# A minibinder against the RuvA C-terminal domain-containing protein

The starting design is a 78-residue helical minibinder. It lays its first helix against a Holliday junction DNA helicase RuvA C-terminal domain-containing protein from a Myxococcales bacterium.

Target: MVAHLAEIDRREVYERDGAQCCFVSESGVRCTAKAFLQYDHIEATGIGGGDGASNGRIFCASHNLNAAKKTFGRKHVEEKMRLRQRRRSDTEDAEAREKQDKLLLALTSQGFKKGEAKKATEKLAREARTLSLQELLRRALALLVPR

Starting design: NLTPRERQRRGFRLMIEVVLEESRDELPADSPDRRRLEAILADEAQLSALFERGRPGYRRALLDPSVSLADFFAQAAQ

Predicted starting complex, target first:
């Protein structure tokens, strides 16, 4: 009952609103976004809103995010966004760590002492996210080769 | 402990290896320059000779990021 009926109501809301974000600014200007549209309730069902089309609206991604912040609280939405950002950052950190591990292994395989090689790779940790292994090695050798 | 010269030679070898791995567009598998550098890496006498020949310019090339190390090594190996 719930999922099937909600699907019908969403199509009715979609057609009613002209397949366009229905947010209206304080100055009375309707948003013109027609992509990435999201259905939700005007009044949350948790506070008495119904499931019918009269309690439905379509927002673009930006205005739906603002409505979600209002409904679920800013901290909840920011926490979800923080977790998504962390996943991307973890991937970039893993790639940088792989470059640093390769750099350290390459230096020690050539007879550089592990302590000095590790110090050099740690000095370049920030650059490992953006520089190629060749550029990292260029900088590491500049640190190690003079003495 | 490695002497300063020995550090330079070992860094020189390692840089050639990384350049060959990462500069496949500049040094394709079928290029004479790539094959020459690969042969040099396989022969310690040839590597030592290349190092001594390239040593005066290598430090400057290493410190200048605008210098193509692929070009530097290819020219030194000629």
């Amino acid at each position: 009952m719930v999922a099937h009926l909600a699907e019908i109501d969403r199509r009715e809301v979609y057609e009613r609103d002209g397949a366009q974000c229905c947010f209206v600014s304080e100055s009375g200007v309707r948003c013109t976004a027609k992509a990435f549209l999201q259905y939700d309730h005007i009044e949350a069902t948790g506070i008495g809103g119904g499931d019918g089309a009269s309690n439905g609206r379509i927002f673009c991604a930006s205005h739906n995010l603002n409505a979600a912040k209002k409904t679920f609280g800013r901290k909840h939405v920011e926490e979800k966004m923080r977790l998504r950002q962390r996943r991307r950052s973890d991937t970039e950190d893993a790639e940088a760590r792989e470059k640093q591990d390769k750099l350290l292994l390459a230096l020690t395989s050539q007879g550089f002492k592990k302590g000095e090689a590790k110090k050099a790779t740690e000095k370049l940790a920030r650059e490992a996210r953006t520089l190629s292994l060749q550029e990292l090695l260029r900088r590491a050798l500049a640190l190690l080769v003079p003495r | 402990n490695l002497t300063p010269r020995e550090r330079q030679r070992r860094g020189f070898r390692l840089m050639i290896e990384v350049v060959l791995e990462e500069s496949r567009d500049e040094l394709p598998a079928d290029s004479p320059d790539r094959r020459r550098l690969e042969a040099i890496l396989a022969d310690e006498a040839q590597l030592s000779a290349l190092f001594e020949r390239g040593r005066p310019g290598y430090r400057r090339a290493l410190l200048d990021p605008s210098v193509s190390l692929a070009d530097f090594f290819a020219q030194a190996a000629q």

On that helix, binder Leu14, Met15 and Val18 cover a patch around target Leu137. Binder Arg7 forms a salt bridge with target Glu116, and binder Glu22 hydrogen bonds to the backbone of target Leu133 and Gln134. The end of the third helix and the following loop offer their backbone to target Arg138.

All structures and effects here come from comparing computed models, and none is measured. Each mutant is judged against the working design, the best one so far. Mutations are always in the binder, and target residues are marked as such.

## The first and third helices

Arginine 13 to proline is predicted to bind far more weakly. Arg13 only grazes target Gln110, yet the mutant has no reliable placement on the target. Proline cannot donate a backbone hydrogen bond, so it probably disrupts the first helix.

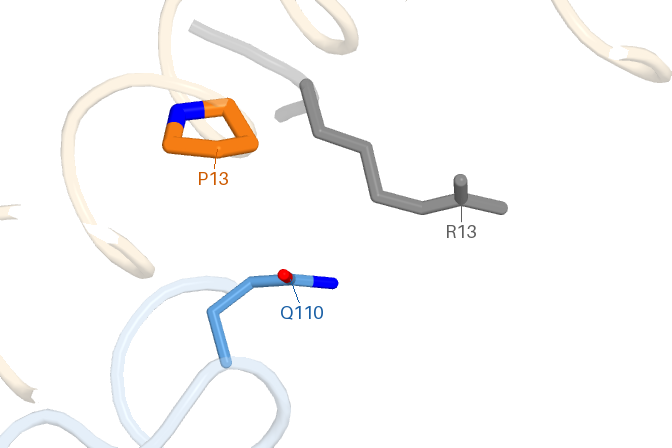
Arginine 13 to proline, overlaid on the earlier pose near target Gln110, with the old side chain gray, the new one orange and target residues blue. Each close-up shows one of several predicted models, with close polar atoms joined by dashes; the text goes by what most predictions agree on, which may be fewer bonds.

With glutamate 22 to aspartate, predicted affinity falls. Glu22 rests against target Leu133 and Gln134 and hydrogen bonds to both backbones, whereas Asp22 reaches only Gln134. The charge is the same, so the shorter reach is the likely cost.

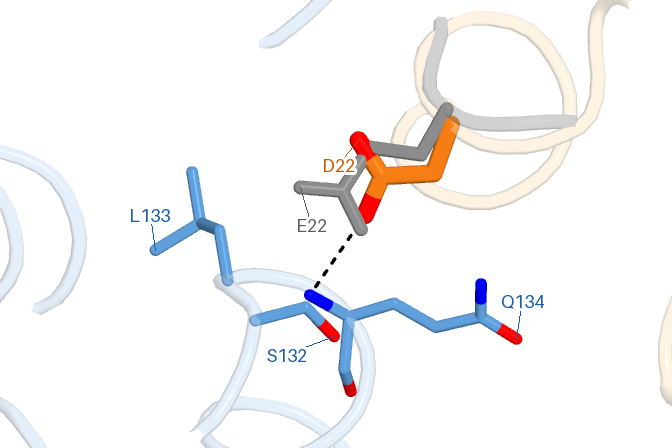
Glutamate 22 to aspartate beside target Ser132, Leu133 and Gln134.

Tyrosine 58 to tryptophan is expected to enhance affinity, and this mutant becomes the working design. Tyr58, in the third helix, brushes target Leu141, while Trp58 has no lasting target contact. Elsewhere, Arg7 gains target Pro146 and Leu69 gains target Gln134, but Val19 leaves Gln134, and Ala61 and Leu62 lose their backbone bonds to target Arg138. Any benefit seems indirect.

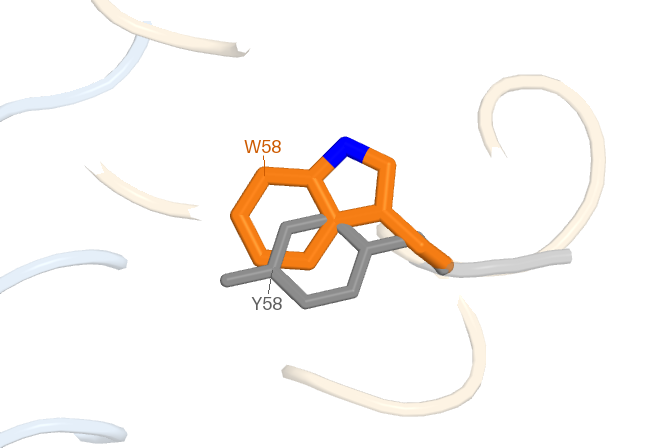
Tyrosine 58 to tryptophan, with no target residue near enough to draw.

## The N-terminal end and its arginines

Arginine 7 to tyrosine, together with leucine 62 to methionine, is far inferior by the score. Tyr7 keeps contact with target Phe112 but gives up target Pro146, the salt bridge to Glu116 and a hydrogen bond to the Leu144 backbone. At the end of the third helix, Met62 keeps target Leu141 but loses Arg138. Either mutation could be responsible.

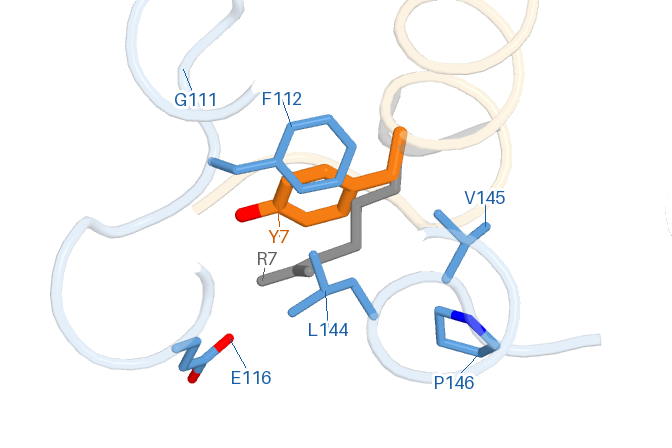
Arginine 7 to tyrosine among target Phe112, Glu116, Leu144 and Pro146.

Combining arginine 7 to glutamate with valine 67 to proline is expected to reduce affinity sharply, and the model finds no convincing pose. Glu7 would bring a negative charge toward target Glu116, while Pro67 could distort the loop where Val67's backbone bonds to target Arg138. The two effects cannot be separated.

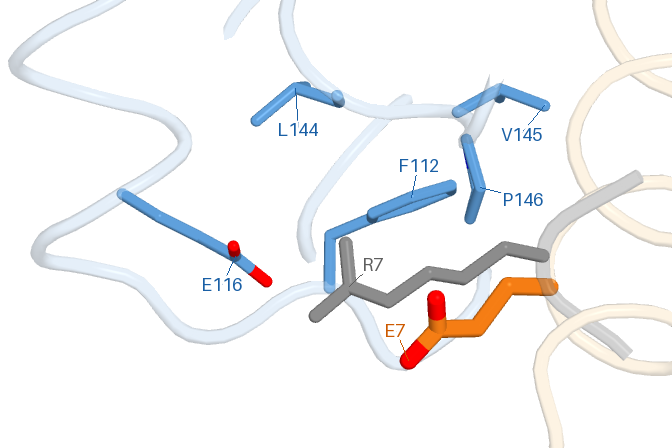
Arginine 7 to glutamate, overlaid on the earlier pose near target Phe112 and Glu116.

For arginine 10 to phenylalanine with glutamate 21 to tyrosine, predicted affinity falls steeply and the pose becomes uncertain. Arg10 lies against target Gln110 and hydrogen bonds to its backbone, which a phenylalanine side chain cannot do. Glu21 only skims target Lys102, though its charge may also count.

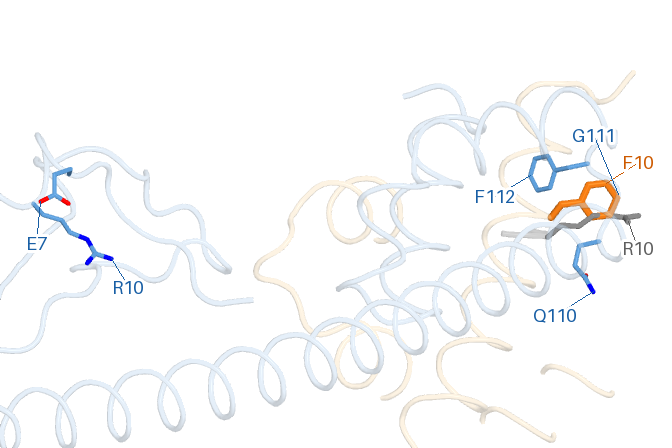
Arginine 10 to phenylalanine near target Gln110, Gly111 and Phe112.

Leucine 2 to methionine plus leucine 50 to phenylalanine is predicted to bind more tightly, and both mutations are carried forward. Met2, in the N-terminal loop, touches target Gly111 and Phe112 just as Leu2 does. Position 50, in the third helix, stays off the target. Ala61 regains its backbone bond to target Arg138 and Leu69 leaves target Gln134, but the contacts do not show which mutation helps.

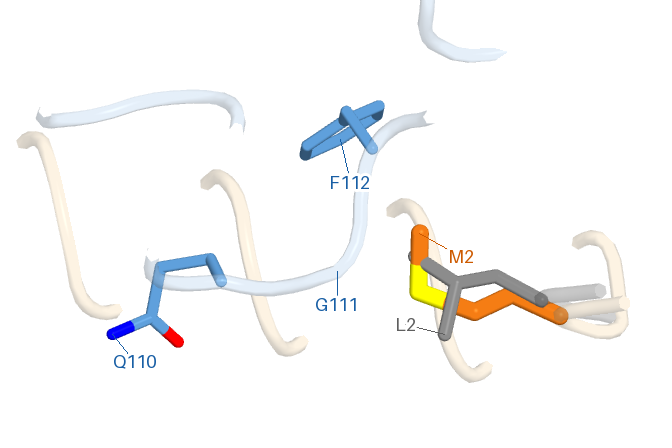
Leucine 2 to methionine beside target Gln110, Gly111 and Phe112.

## The loop at target Arg138

Aspartate 64 to arginine is expected to reduce affinity. The backbone bond to target Arg138 survives, but Arg59 loses its bond to the target Val145 backbone and Leu63 leaves target Ala142. A positive charge plausibly sits less comfortably beside Arg138 than a negative one.

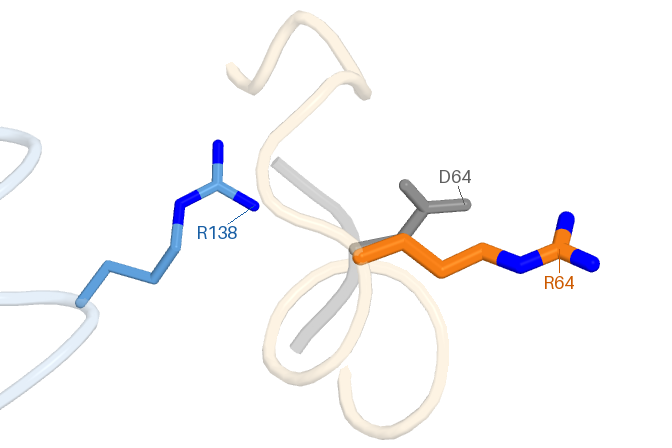
Aspartate 64 to arginine next to target Arg138.

Valine 67 to glutamine with aspartate 71 to glutamate is inferior by the score. Gln67 keeps the backbone bond to target Arg138, and position 71, in the fourth helix, has no regular target contact either way. Val19 and Leu69 gain target Gln134, while Pro4 loses target Pro146 and Leu63 loses target Ala142. This exchange gives no clear explanation.

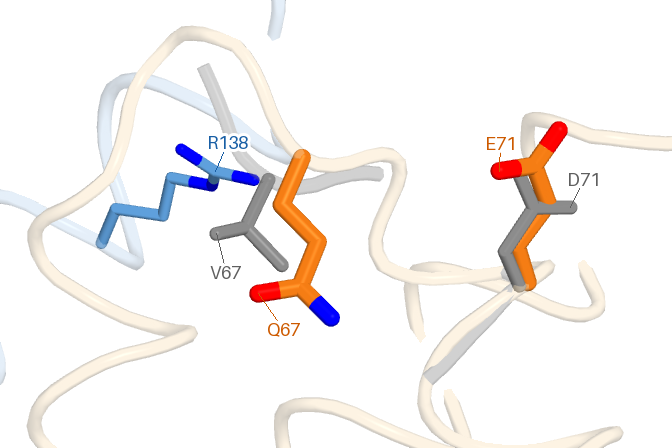
Valine 67 to glutamine and aspartate 71 to glutamate, shown with target Arg138.

## Along the first helix and the neighboring loop

Predicted affinity falls with proline 4 to isoleucine and glutamate 17 to glutamine. Pro4 nestles against target Pro146, which Ile4 hardly reaches, and Arg7 and Gln8 also lose their contacts with Pro146. Position 17 remains at the fringe of target Gln110. This points toward position 4, without isolating it.

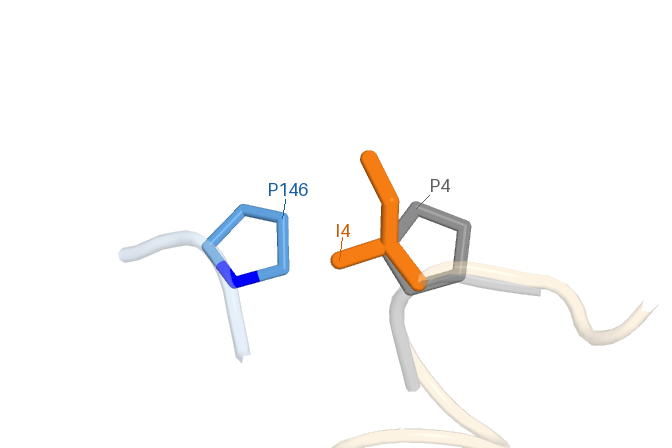
Proline 4 to isoleucine beside target Pro146.

Valine 18 to isoleucine with glutamate 22 to arginine is predicted to bind much more weakly, and no dependable pose emerges. Val18 fits against target Leu133, Gln134 and Leu137, where extra bulk may crowd. Arg22 removes the carboxylate that accepts a hydrogen bond from the target Gln134 backbone. Either could unseat the helix.

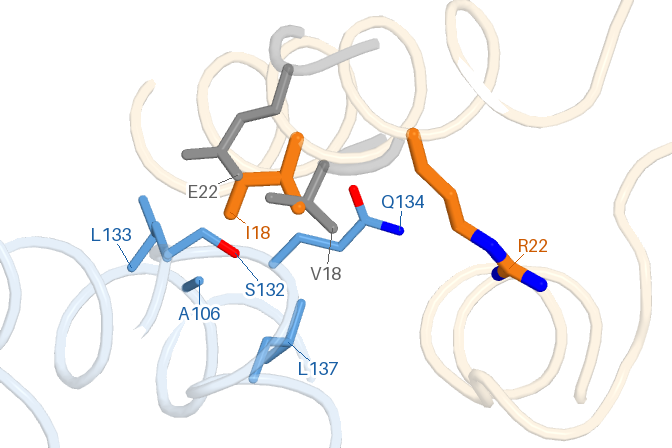
Valine 18 to isoleucine and glutamate 22 to arginine near target Leu133, Gln134 and Leu137.

Leucine 14 to phenylalanine, paired with aspartate 64 to asparagine, is expected to reduce affinity greatly. Leu14 sits among target Ala106, Leu107, Gln110 and Leu137, and Phe14 trades Leu107 for Leu141. Its neighbors Arg10, Met15 and Val18 lose packing, as though the ring props the helix away. Asn64 keeps the backbone bond to target Arg138, but its lost charge may contribute.

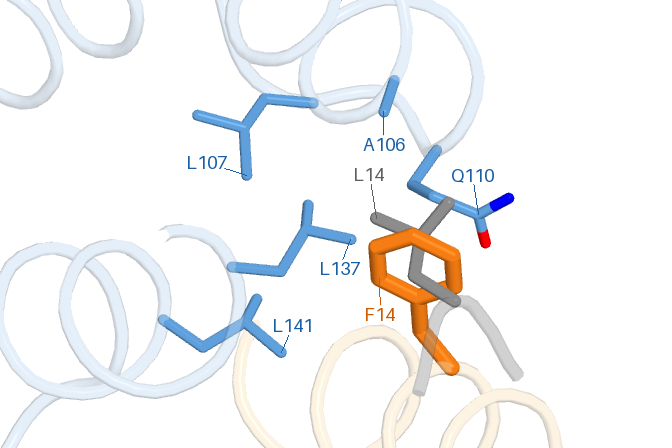
Leucine 14 to phenylalanine among target Ala106, Leu107, Gln110, Leu137 and Leu141.

Arginine 10 to tyrosine is far inferior by the score. Tyr10 keeps the contacts with target Gln110, adds a hydrogen bond to the target Gly111 backbone, and presses on Gly111 and Phe112. Meanwhile, Pro4 and Gln8 lose target Pro146, and Val18 loses target Leu133. A richer local fit apparently comes at the expense of the rest of the helix.

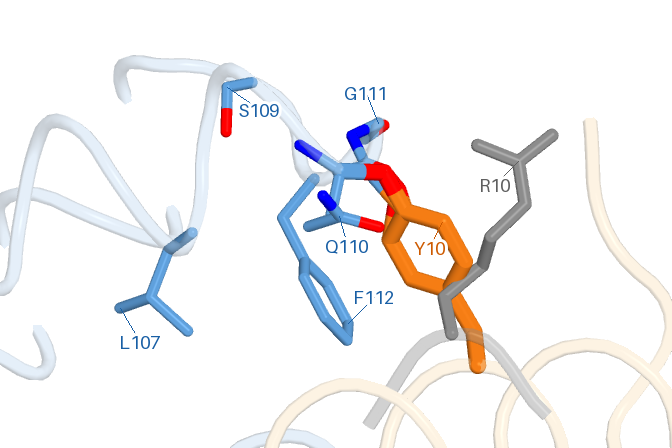
Arginine 10 to tyrosine against target Gln110, Gly111 and Phe112.

With arginine 7 to glutamine, predicted affinity falls sharply. Gln7 still lies on target Phe112 and Pro146, but the salt bridge to target Glu116 and the bond to the Leu144 backbone are gone. This single mutation suggests that the pose needs arginine's charge and reach, consistent with the tyrosine and glutamate mutants.

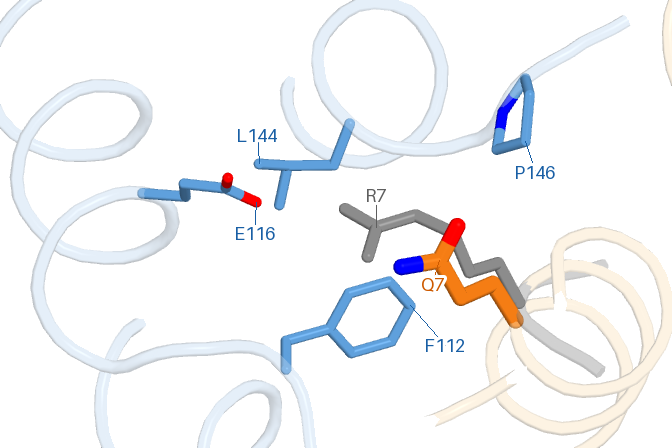
Arginine 7 to glutamine near target Phe112, Glu116, Leu144 and Pro146.

Leucine 14 to tryptophan is predicted to bind far more weakly, and the model cannot place it with confidence. The space among target Ala106, Leu107, Gln110 and Leu137 is probably too small for an aromatic side chain, as the phenylalanine mutant also suggests.

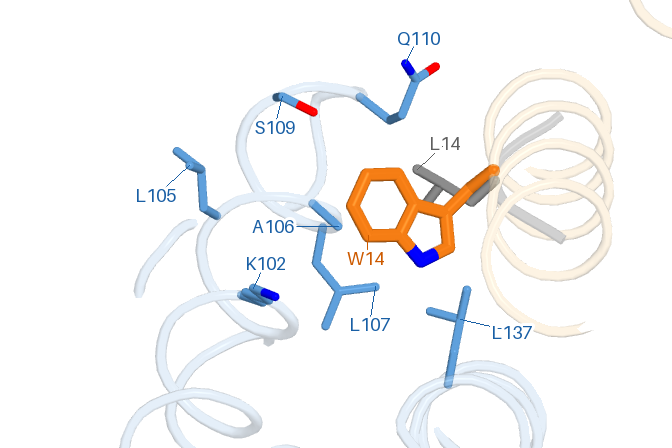
Leucine 14 to tryptophan, overlaid on the earlier pose near target Ala106, Leu107, Gln110 and Leu137.

Arginine 13 to asparagine with proline 65 to leucine is expected to reduce affinity severely, leaving no trustworthy pose. Arg13 and Pro65 make only glancing contact with target Gln110 and Arg138, respectively. The cause may lie in the binder's own shape: asparagine, like proline, suits a helix poorly, and leucine could loosen the loop.

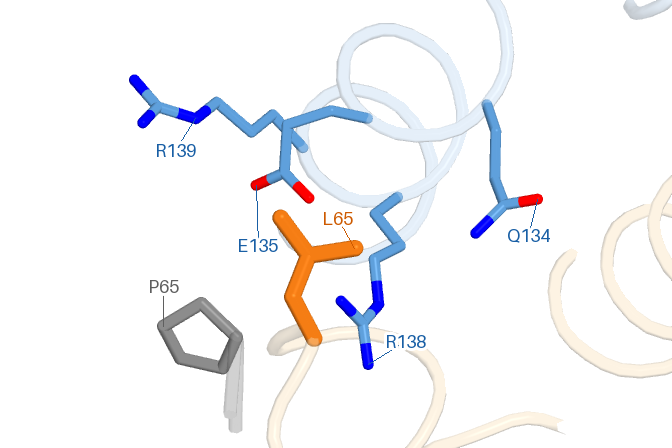
Proline 65 to leucine, overlaid on the earlier pose near target Gln134, Glu135, Arg138 and Arg139.

## The third helix

With leucine 47 to phenylalanine and tryptophan 58 back to tyrosine, predicted affinity rises, and both mutations are kept. Position 47 stays clear of the target, while position 58 goes from brushing target Leu141 to brushing Gln110. The whole pose shifts: Arg7 now meets target Thr108 and Ser109, Leu14 reaches target Lys102, and Asn1 and Met2 lose their contacts. Altered packing within the binder may drive the move, but neither mutation can be credited alone.

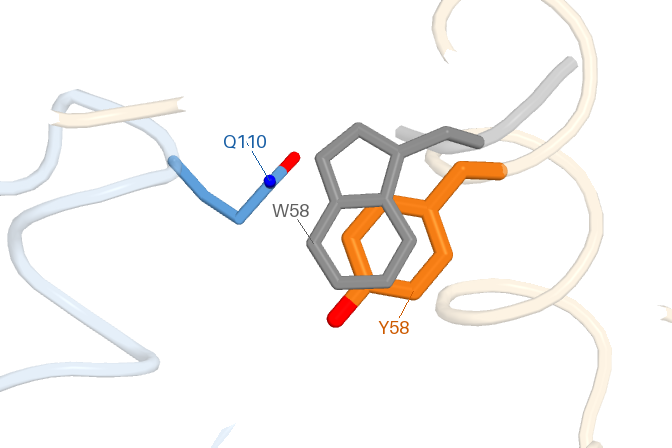
Tryptophan 58 to tyrosine in the new pose, near target Gln110.

## What the target asks of a binder

This last mutant is the best overall. It is far superior to the start by the score, and its predicted interface is confident. It differs from the start only by Met2, Phe47 and Phe50, and neither phenylalanine makes a steady target contact.

Final design: NMTPRERQRRGFRLMIEVVLEESRDELPADSPDRRRLEAILADEAQFSAFFERGRPGYRRALLDPSVSLADFFAQAAQ

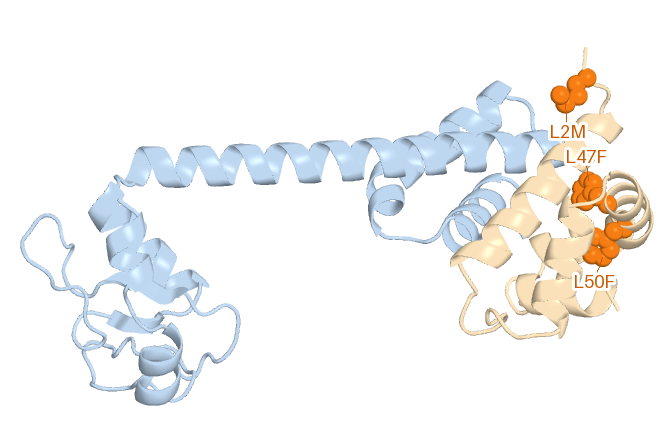
The final complex, with the target pale blue, the binder pale orange and side chains that differ from the start as orange spheres.

The predictions favor a well-formed first helix with aliphatic side chains on its contact face. In the final pose, Leu14 meets target Lys102 and Leu105, Met15 meets target Leu137, and Val18 meets target Leu133. A full-length glutamate at position 22 bonds to the backbone of target Leu133 and Gln134, with Ser23 also bonding to Gln134. Arg59 hydrogen bonds to target Gln110, Leu62 rests on that same residue, and Leu63 covers target Leu141. The backbones of Ala61, Leu62, Pro65 and Val67 hold target Arg138.

The predictions also favor arginine at positions 7 and 10, although those tests precede the shift in pose, and the final model lacks the salt bridge to target Glu116. They disfavor aromatic rings at positions 10 and 14, proline at 13, a shorter acid at 22 and arginine at 64.